# Shaping an antibody interface against ThiS

A glycine, the second of a pair just before the closing glutamine and leucine, is the most distinctive residue of this site: having no side chain, it offers a binder only backbone. It belongs to the thiamine biosynthesis protein ThiS from an unclassified Chloroflexota bacterium, and the binder is an antibody Fv.

Target sequence: MTITIIYRRTETQIEKPVDLTVSKLLNQMNLLPEANLVIRKGELLTEHELIKDGDIIKIVPVISGGQL

Starting design: VH: EVQLVESGAEVKKPGASVKVSCKASGYPFIVQFYHWVRQAPGQRLEWMGWISAAKGWTKYSQKFQDRVTITRDTSASTAYMELSSLRSEDTAIYYCARVDLPGVGTDSPEPPKIKVYWGQGTLVTVSS VL: QSALTQPASVSGSPGQSITISCTGTSSDVRNLKLVSWFQQHPGKAPKLMLYDDSTRASGVSSRFSGSKSGNTASLTISGLQAEDEADYYCSSDASGFTRVFGGGTKLTVL

Structure prediction before any mutation:
């Protein structure tokens, strides 16, 4: 089952690994948890939260507070 | 409707502190970033700092880092900027600004767009 | 005191094109990143015109375009109109996840 990752205005679909957490996803993408917000359905996910089949996951870098 | 409403104008003496509020309405406060920018009369914009509403993380301009504190109260959907040890050159309009980040607050995979919303500005006058 | 240098003023006639430059002068901003441009009319809050170096914000005319080369970013306004008379500010990432504004440029439409 796939999930959709939206990062820096790029949409990518991947097969969801078993027991994928937010922290594992960020690590696989070589992204620091303290430098990125992870959002599902408009809500902020914690590092330990499980990503589910069919999820649309938005990853927002906190660099420069959103580019003012 | 997206709206940022800042607290009213303030008159302060040198050496005092000021705390300006920025109340957000009509959108989720917690997933956004809030900046504080000031502009002295007839002068340039100066970036002061930002806060992540979700995490409470802050970054400050080197110029202001010793005197500025940016905070938020998530239950009140409000960001705050406090500037201490005021001087006459701190007389300025203080703006809060929200950066509307790609995909935040929606469930759709729409193309990311950035919007910036500004408060109406708060005049702080520092005079003896 | 701004690490981003802009000309103090530029002018043009209606229908012409003008360009406003923004140059990173310190090691903090020498590699311009995520450049935004803001328009500010007197007495008003700034308005986002461009971000990500060259992406137009929603509702911004295609007359506004941005580019970046080396340590200099440029805002170009084509088909100059009277309402374009305003102050223009660039901004860029600086070290430590901070932002910095340029000194601003007053555009006069003659």
């Amino acid at each position: 089952m796939t999930i959709t990752i939206i990062y820096r205005r790029t949409e990518t679909q991947i097969e969801k690994p078993v027991d994928l957490t937010v922290s594992k996803l960020l690590n696989q993408m070589n992204l620091l948890p303290e430098a990125n917000l992870v959002i599902r359905k408009g809500e902020l996910l914690t590092e330990h939260e499980l990503i589910k089949d069919g999820d649309i996951i938005k990853i927002v870098p906190v660099i420069s507070g959103g580019q003012l | 409707e997206v709206q940022l409403v800042e607290s009213g104008a303030e008159v302060k003496k040198p050496g005092a502190s000021v705390k300006v509020s920025c109340k957000a309405s009509g959108y989720p406060f917690i997933v956004q970033f809030y900046h504080w920018v000031r502009q002295a009369p007839g002068q340039r914009l100066e970036w002061m700092g930002w806060i992540s509403a979700a995490k409470g993380w802050t970054k400050y301009s080197q110029k202001f880092q010793d005197r500025v504190t940016i905070t938020r109260d998530t239950s009140a959907s409000t960001a705050y900027m406090e500037l201490s040890s005021l001087r006459s050159e701190d007389t300025a309009i203080y703006y809060c600004a929200r950066v509307d980040l790609p995909g935040v607050g929606t469930d759709s995979p729409e193309p990311p767009k950035i919007k910036v919303y500004w408060g109406q500005g708060t005049l702080v006058t520092v005079s003896s | 005191q701004s690490a981003l240098t802009q000309p103090a003023s530029v002018s043009g006639s209606p229908g012409q094109s003008i360009t406003i430059s923004c140059t990173g002068t310190s090691s903090d901003v020498r590699n311009l990143k995520l450049v935004s441009w803001f328009q500010q009319h007197p007495g008003k809050a700034p308005k986002l015109m461009l971000y990500d170096d060259s992406t137009r914000a929603s509702g911004v005319s295609s007359r506004f375009s941005g580019s970046k080369s080396g340590n200099t970013a440029s805002l170009t306004i084509s088909g100059l109109q009277a309402e374009d008379e305003a102050d223009y500010y660039c901004s860029s990432d600086a070290s430590g996840f901070t932002r910095v504004f340029g000194g601003g440029t007053k555009l006069t439409v003659l």

All structures and outcomes here are computational predictions, and none has been measured. Numbering runs sequentially along each chain, without a standard antibody scheme. Binder residues carry a VH or VL label, and the others belong to the target. Each mutant is built on, and compared with, the best design so far, called the incumbent. The starting design has no reliably modelled binding pose.

## 1. VL F97G

With VL F97G, predicted binding comes out about equal to that of the starting design. Removing this aromatic ring from CDR-L3 leaves a glycine that only grazes target Ile63. The starting pose is too uncertain to show what the ring was doing, and the substitution is set aside.

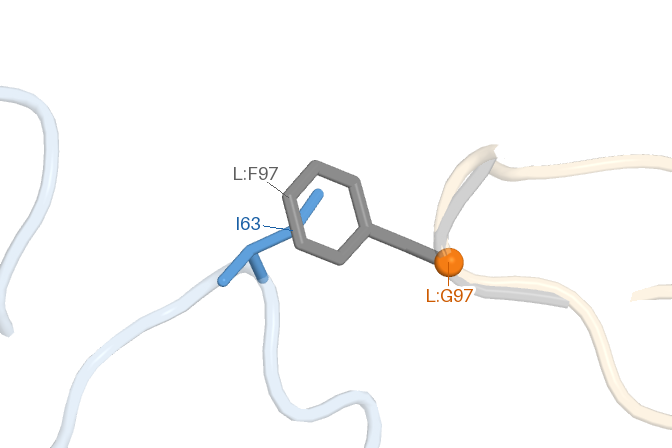
VL F97G beside target Ile63, with the old binder laid onto the new pose, the old side chain in gray, the new residue in orange and the target in blue. Here and below, any dashes link polar atoms that lie close in one sampled model; the discussion ignores those that don't recur across predictions.

## 2. VH P102I

Regarding the target, the VH P102I mutant is predicted to be a better binder, and it becomes the incumbent. The new CDR-H3 isoleucine makes no lasting target contact, so the benefit is probably indirect. Proline restricts the backbone, and replacing it may let the loop settle into a more suitable shape.

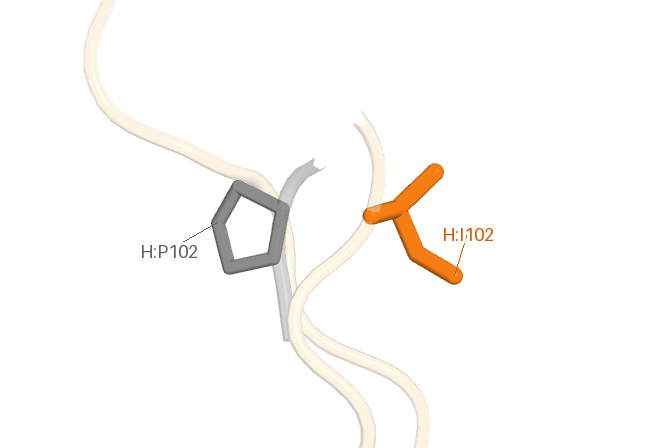
VH P102I, with the old binder laid onto the new pose and no target residue near enough to draw.

## 3. VH L101K + VL S91G

In the VH L101K + VL S91G mutant, modelled recognition of the target is poorer than in the incumbent. Beforehand, VH Leu101 in CDR-H3 brushes target Val60, Val62 and Gly66, while VL Ser91 in CDR-L3 hydrogen-bonds to the backbone of Leu68. Afterwards, no dependable pose emerges. Either a charge beside nonpolar residues or the loss of the hydroxyl could be responsible. Neither substitution is kept.

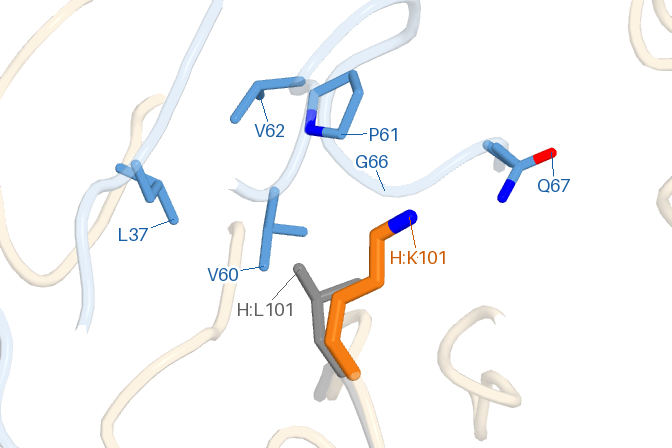
VH L101K among target Leu37, Val60, Pro61, Val62, Gly66 and Gln67.

## 4. VH T106S

VH T106S leaves predicted binding essentially unchanged, and the incumbent stays. This CDR-H3 residue hydrogen-bonds to target Lys58 through its own backbone, which serine does just as threonine does. The methyl group that distinguishes them appears to contribute little.

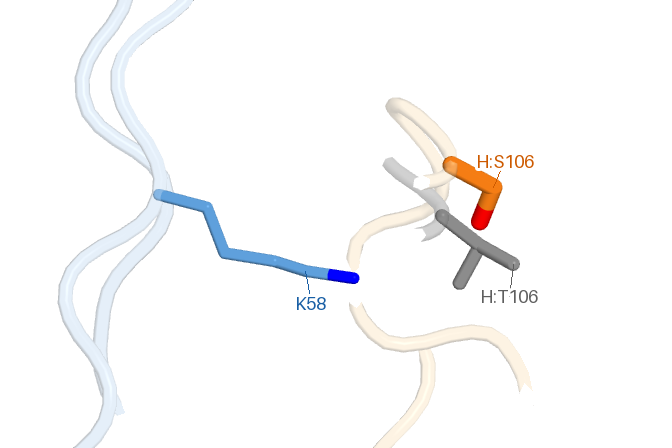
VH T106S beside target Lys58.

## 5. VH F29S + VL F97G

Per the model, binding after VH F29S + VL F97G moves upward, and both substitutions are carried forward. VH position 29, in CDR-H1, has no persistent target contact with either side chain, and VL position 97 skims Ile63 and Ser64 both before and after.

The new contacts arise in CDR-H3, where the backbone of VH Val104 hydrogen-bonds to target Lys58 and that of VH Gly105 to the backbone of Gly42. Shedding the rings may let the loops sit differently. VL F97G alone was neutral, but in an earlier background, so neither substitution can be given the credit.

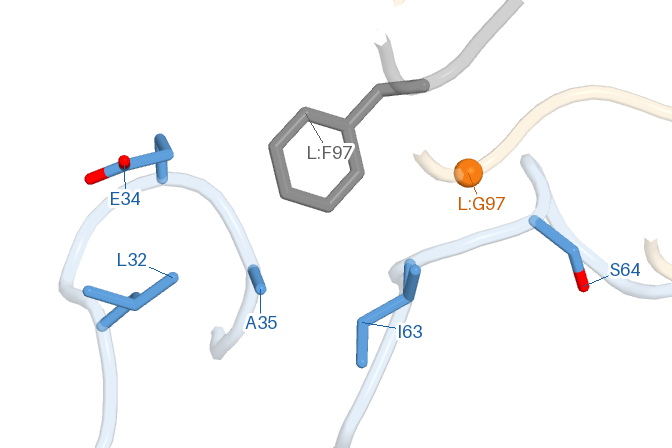
VL F97G with target Leu32, Glu34, Ala35, Ile63 and Ser64.

## 6. VL S36R

As for VL S36R, the binder is predicted to end up binding worse, and the serine stays. This CDR-L1 serine hydrogen-bonds to the backbone of target Gln67. Arginine instead lies against Gln67 and Leu68 and bonds to the Leu68 backbone.

Elsewhere, VL Tyr51 gains contact with Gln67, and VL Arg99 bonds to the backbone at Ser64 and Gly66. However, VH His35 leaves Gly65, VH Trp57 leaves Leu37, and VH Pro109 loses its backbone bond with Arg9. The long side chain seems to shift the target, gaining light-chain contacts at the heavy chain's expense.

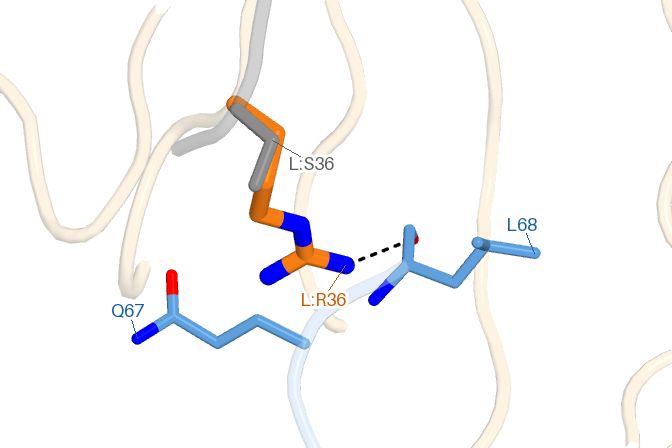
VL S36R beside target Gln67 and Leu68, with the old binder laid onto the new pose.

## 7. VH P28S

With VH P28S, computed binding comes out stronger, making this mutant the incumbent. Neither proline nor serine holds a contact with the target from this CDR-H1 position, but VH Lys55 in CDR-H2 gains a hydrogen bond to the backbone of target Leu45. A less constrained CDR-H1 may allow its neighbouring loop to adjust.

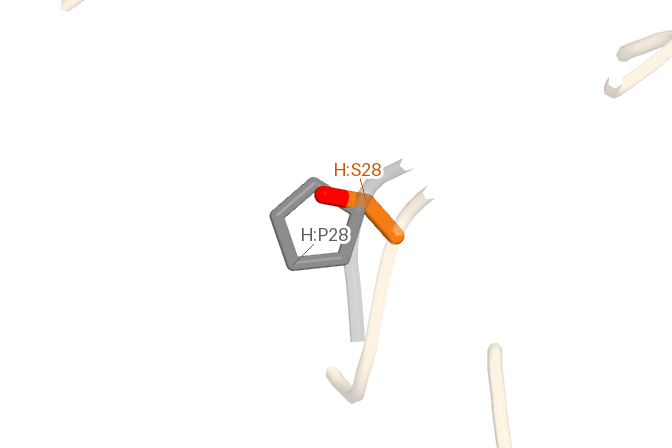
VH P28S, with no target residue near enough to draw.

## 8. VL T98S

The VL T98S mutant is predicted to be a worse binder than the incumbent and is dropped. The CDR-L3 threonine makes glancing contact with target Ser64, which serine does not maintain. So light a contact is an incomplete explanation, and the branched threonine may also help hold the loop's shape.

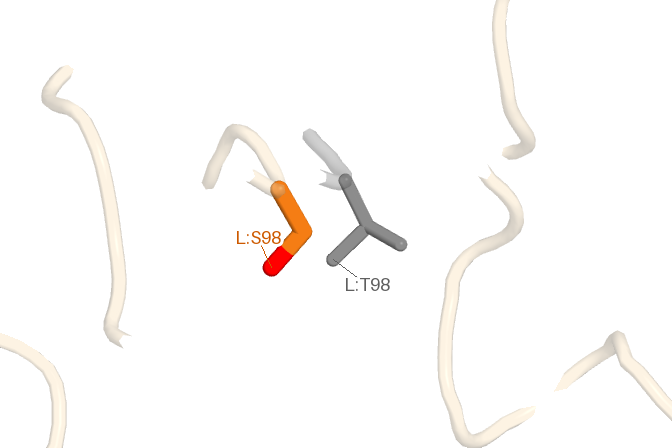
VL T98S, with no target residue close enough to show.

## 9. VH F33E

In the VH F33E mutant, predicted recognition is far poorer, so the incumbent stands. VH Phe33, in CDR-H1, rests against target Val62, Gly65 and Gly66. With glutamate, the model no longer settles on a pose. A flat ring can lie close against glycine backbone, whereas a carboxylate would probably be stripped of water there with no opposite charge to compensate.

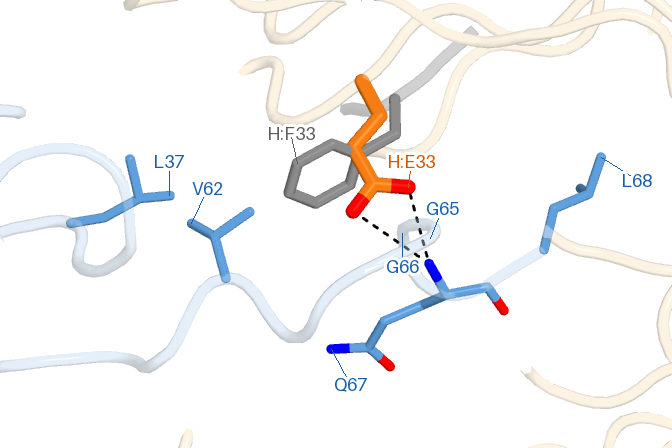
VH F33E among target Leu37, Val62, Gly65, Gly66, Gln67 and Leu68.

## 10. VL S91L

VL S91L weakens predicted binding and is not retained. Leucine replaces the serine's hydrogen bond to the backbone of target Leu68 with packing against that residue. VH Leu101 gains contact with Gly66, and VH Ile114 with Gln67 and Leu68, but VH Ala97 loses Leu68. The bonds from VH Lys55 to Leu45 and VH Pro109 to Arg9 also disappear.

Both mutants that remove this serine fare worse, suggesting that a small hydroxyl suits the position, although the glycine was never tested alone.

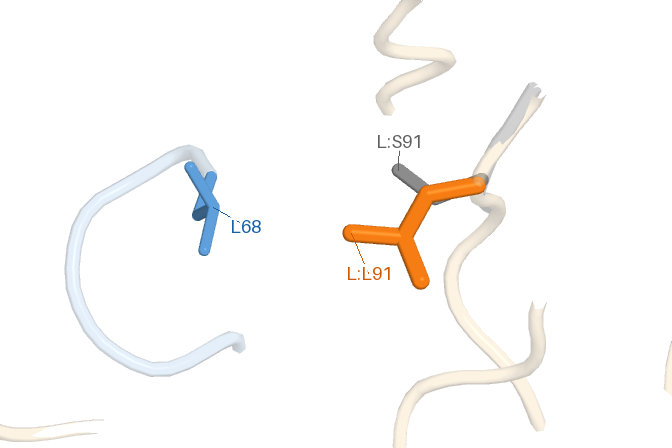
VL S91L beside target Leu68, with the old binder laid onto the new pose.

## 11. VH S108E

Per the model, binding after VH S108E moves downward, and serine is kept. Both residues hydrogen-bond to target Lys58 through their backbone, and the glutamate gains no salt bridge. The contacts do not explain the decline, though another negative charge between VH Asp107 and VH Glu110 might disturb CDR-H3.

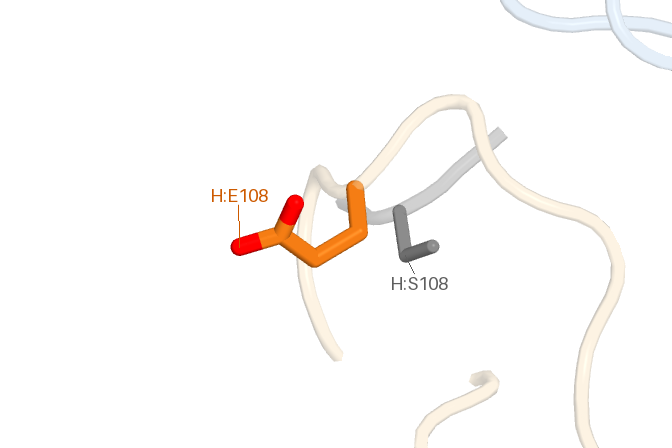
VH S108E, with no target residue near enough to draw.

## 12. VH V31W

As for VH V31W, the binder ends up binding far worse in the prediction, and the incumbent remains. The CDR-H1 valine sits against target Leu37. Tryptophan reaches Leu37, Ile39 and Leu44, and VH Pro112 picks up Val60.

Meanwhile, VH Ile30 loses Ile39, VH Phe33 loses Gly66, and VH Lys55 loses Leu37. Although the surface is hydrophobic, the large indole apparently crowds out neighbours that already fit it.

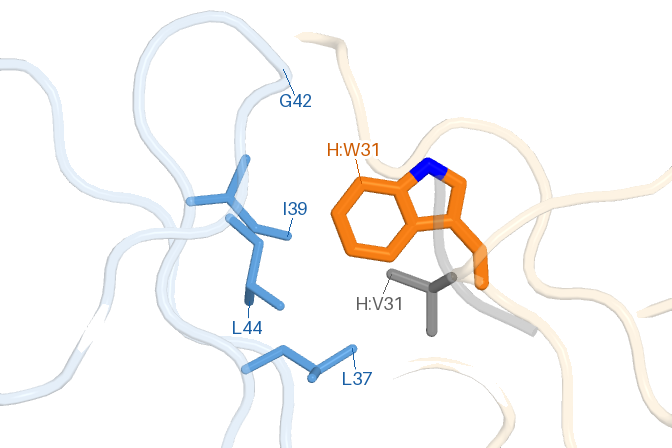
VH V31W with target Leu37, Ile39, Gly42 and Leu44.

## 13. VL D93E

With VL D93E, predicted binding comes out stronger, and the mutant becomes the incumbent. The CDR-L3 aspartate hydrogen-bonds to target Ser64. Glutamate packs against that serine instead, and VH Trp50 gains contact with Val62. The extra methylene preserves the charge and may let the target seat more snugly, outweighing the lost hydrogen bond.

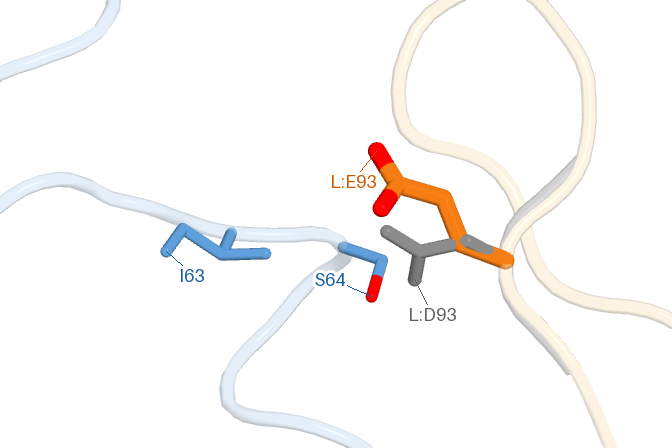
VL D93E beside target Ile63 and Ser64.

## 14. VH T106S

Retested in the present background, the VH T106S mutant is predicted to be about as good a binder as the incumbent. The backbone hydrogen bond to target Lys58 again survives, supporting the view that the main chain does the work here. Threonine stays.

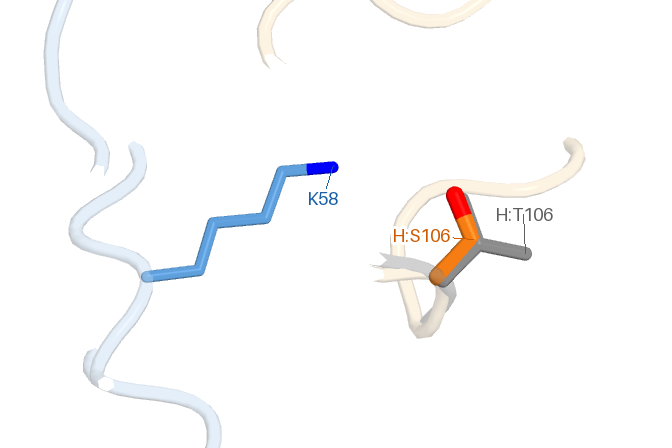
VH T106S next to target Lys58.

## 15. VL S95K

In the VL S95K mutant, modelled recognition is roughly equal to that of the incumbent, which is retained. Neither side chain engages the target consistently from this part of CDR-L3. The lysine probably points into solvent, where its length and charge matter little.

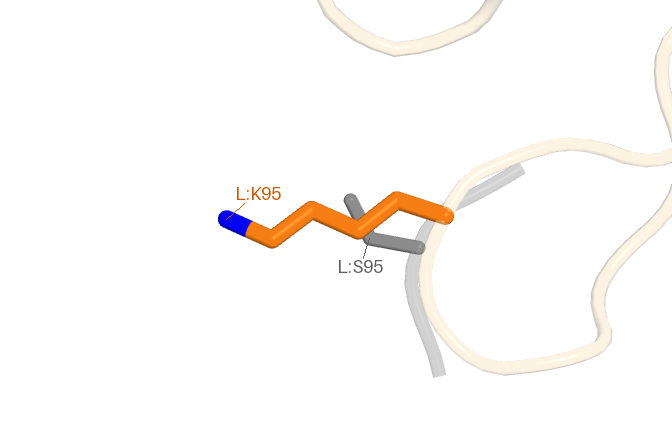
VL S95K, with no target residue close enough to show.

## 16. VH F33L

VH F33L greatly weakens predicted binding and is discarded. Leucine keeps contact with target Val62 and Gly65 but misses Gly66. VL Glu93 gains a hydrogen bond to Ser64 as VL Arg99 loses its own, and VL Leu34 slips off Ile63. Hydrophobicity alone seems insufficient, since a branched side chain cannot reproduce the ring's flat face.

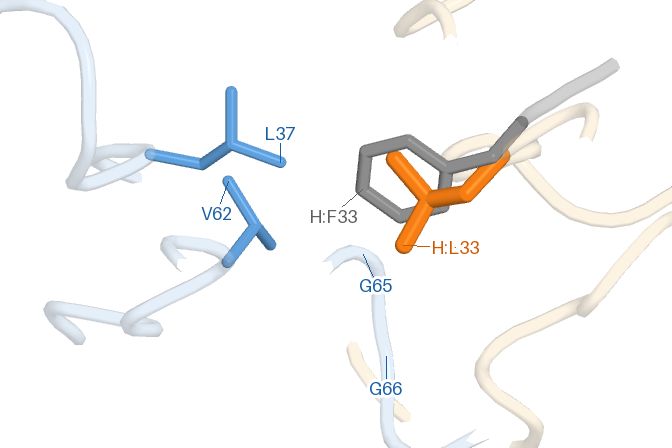
VH F33L with target Leu37, Val62, Gly65 and Gly66.

## 17. VH F33Y

Per the model, binding after VH F33Y moves sharply downward, so phenylalanine stays. Tyrosine touches the same target residues, Val62, Gly65 and Gly66, so the contacts do not account for the loss. Its hydroxyl may lack room or a bonding partner. Together with glutamate and leucine, it suggests a space that demands both a flat shape and a wholly nonpolar side chain.

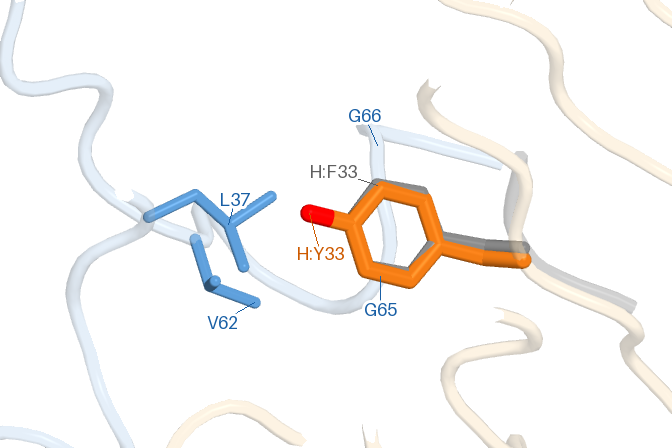
VH F33Y with target Leu37, Val62, Gly65 and Gly66.

## 18. VL R99G

As for VL R99G, the binder is expected to end up binding far worse, and arginine is kept. This CDR-L3 arginine packs against target Ser64 and Gln67 and hydrogen-bonds to Ser64 and the Leu68 backbone. Glycine does none of this.

The backbone of VL Leu34 gains a bond to Gln67, but that residue loses Ile63, VH Trp50 loses Val62, and VL Ser36 loses its bond to Gln67. The arginine's reach and hydrogen-bond donors probably hold the target's tail in place for these neighbours.

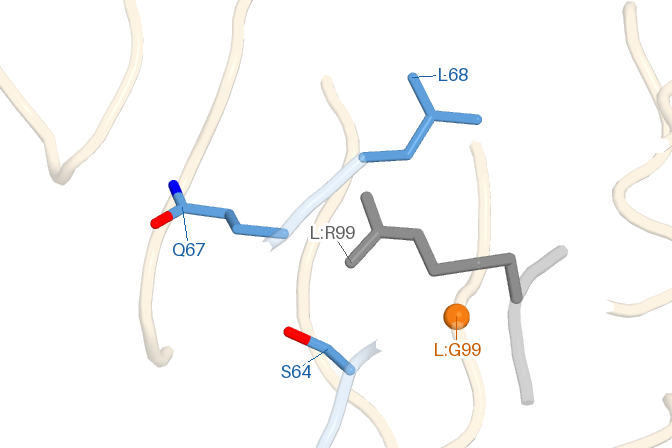
VL R99G with target Ser64, Gln67 and Leu68.

## The resulting design

The best design overall is the mutant from trial 13, which carries VH P28S + VH F29S + VH P102I + VL D93E + VL F97G. Its predicted binding is far better than that of the starting design, and its interface is modelled with confidence.

Final sequence: VH: EVQLVESGAEVKKPGASVKVSCKASGYSSIVQFYHWVRQAPGQRLEWMGWISAAKGWTKYSQKFQDRVTITRDTSASTAYMELSSLRSEDTAIYYCARVDLIGVGTDSPEPPKIKVYWGQGTLVTVSS VL: QSALTQPASVSGSPGQSITISCTGTSSDVRNLKLVSWFQQHPGKAPKLMLYDDSTRASGVSSRFSGSKSGNTASLTISGLQAEDEADYYCSSEASGGTRVFGGGTKLTVL

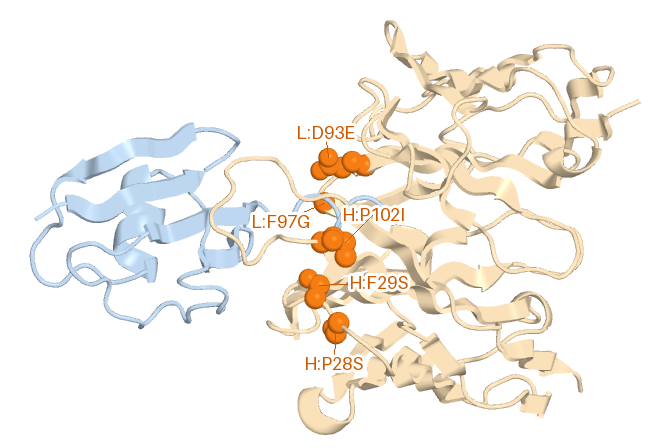
The whole final complex, with the target in pale blue, the binder in pale orange and the side chains that differ from the start as orange spheres.

## What this target wants from a binder

The predictions favor a close fit around the target's tail, Val62 to Leu68. They call for phenylalanine at VH position 33, against Val62 and the glycine pair, with VH His35 and VH Trp50 also contacting this stretch. The tail's polar groups suit arginine at VL position 99 and small serines at VL positions 36 and 91. Beside Ser64, glutamate is preferred to aspartate at VL position 93. VH Ala97, VH Val99, VH Val116 and VL Phe38 give Leu68 nonpolar surroundings.

On the target's strands, Leu37 and Ile39 are met by compact VH Val31 and VH Ile30, with VH Lys55 and VH Trp57 also covering Leu37. CDR-H3 uses its backbone to bond with Lys58, Gly42 and Arg9, and VH Glu110 adds a salt bridge to Arg9. Serine or threonine serves at VH position 106.

The predictions argue against replacing VH Phe33 even with close relatives, stripping away VL Arg99, adding bulk at VH position 31 or VL positions 36 and 91, trimming VL Thr98, or placing glutamate at VH position 108. They favor replacing the prolines at VH positions 28 and 102, whose substitutes make no steady target contact and probably help by letting the loops adjust.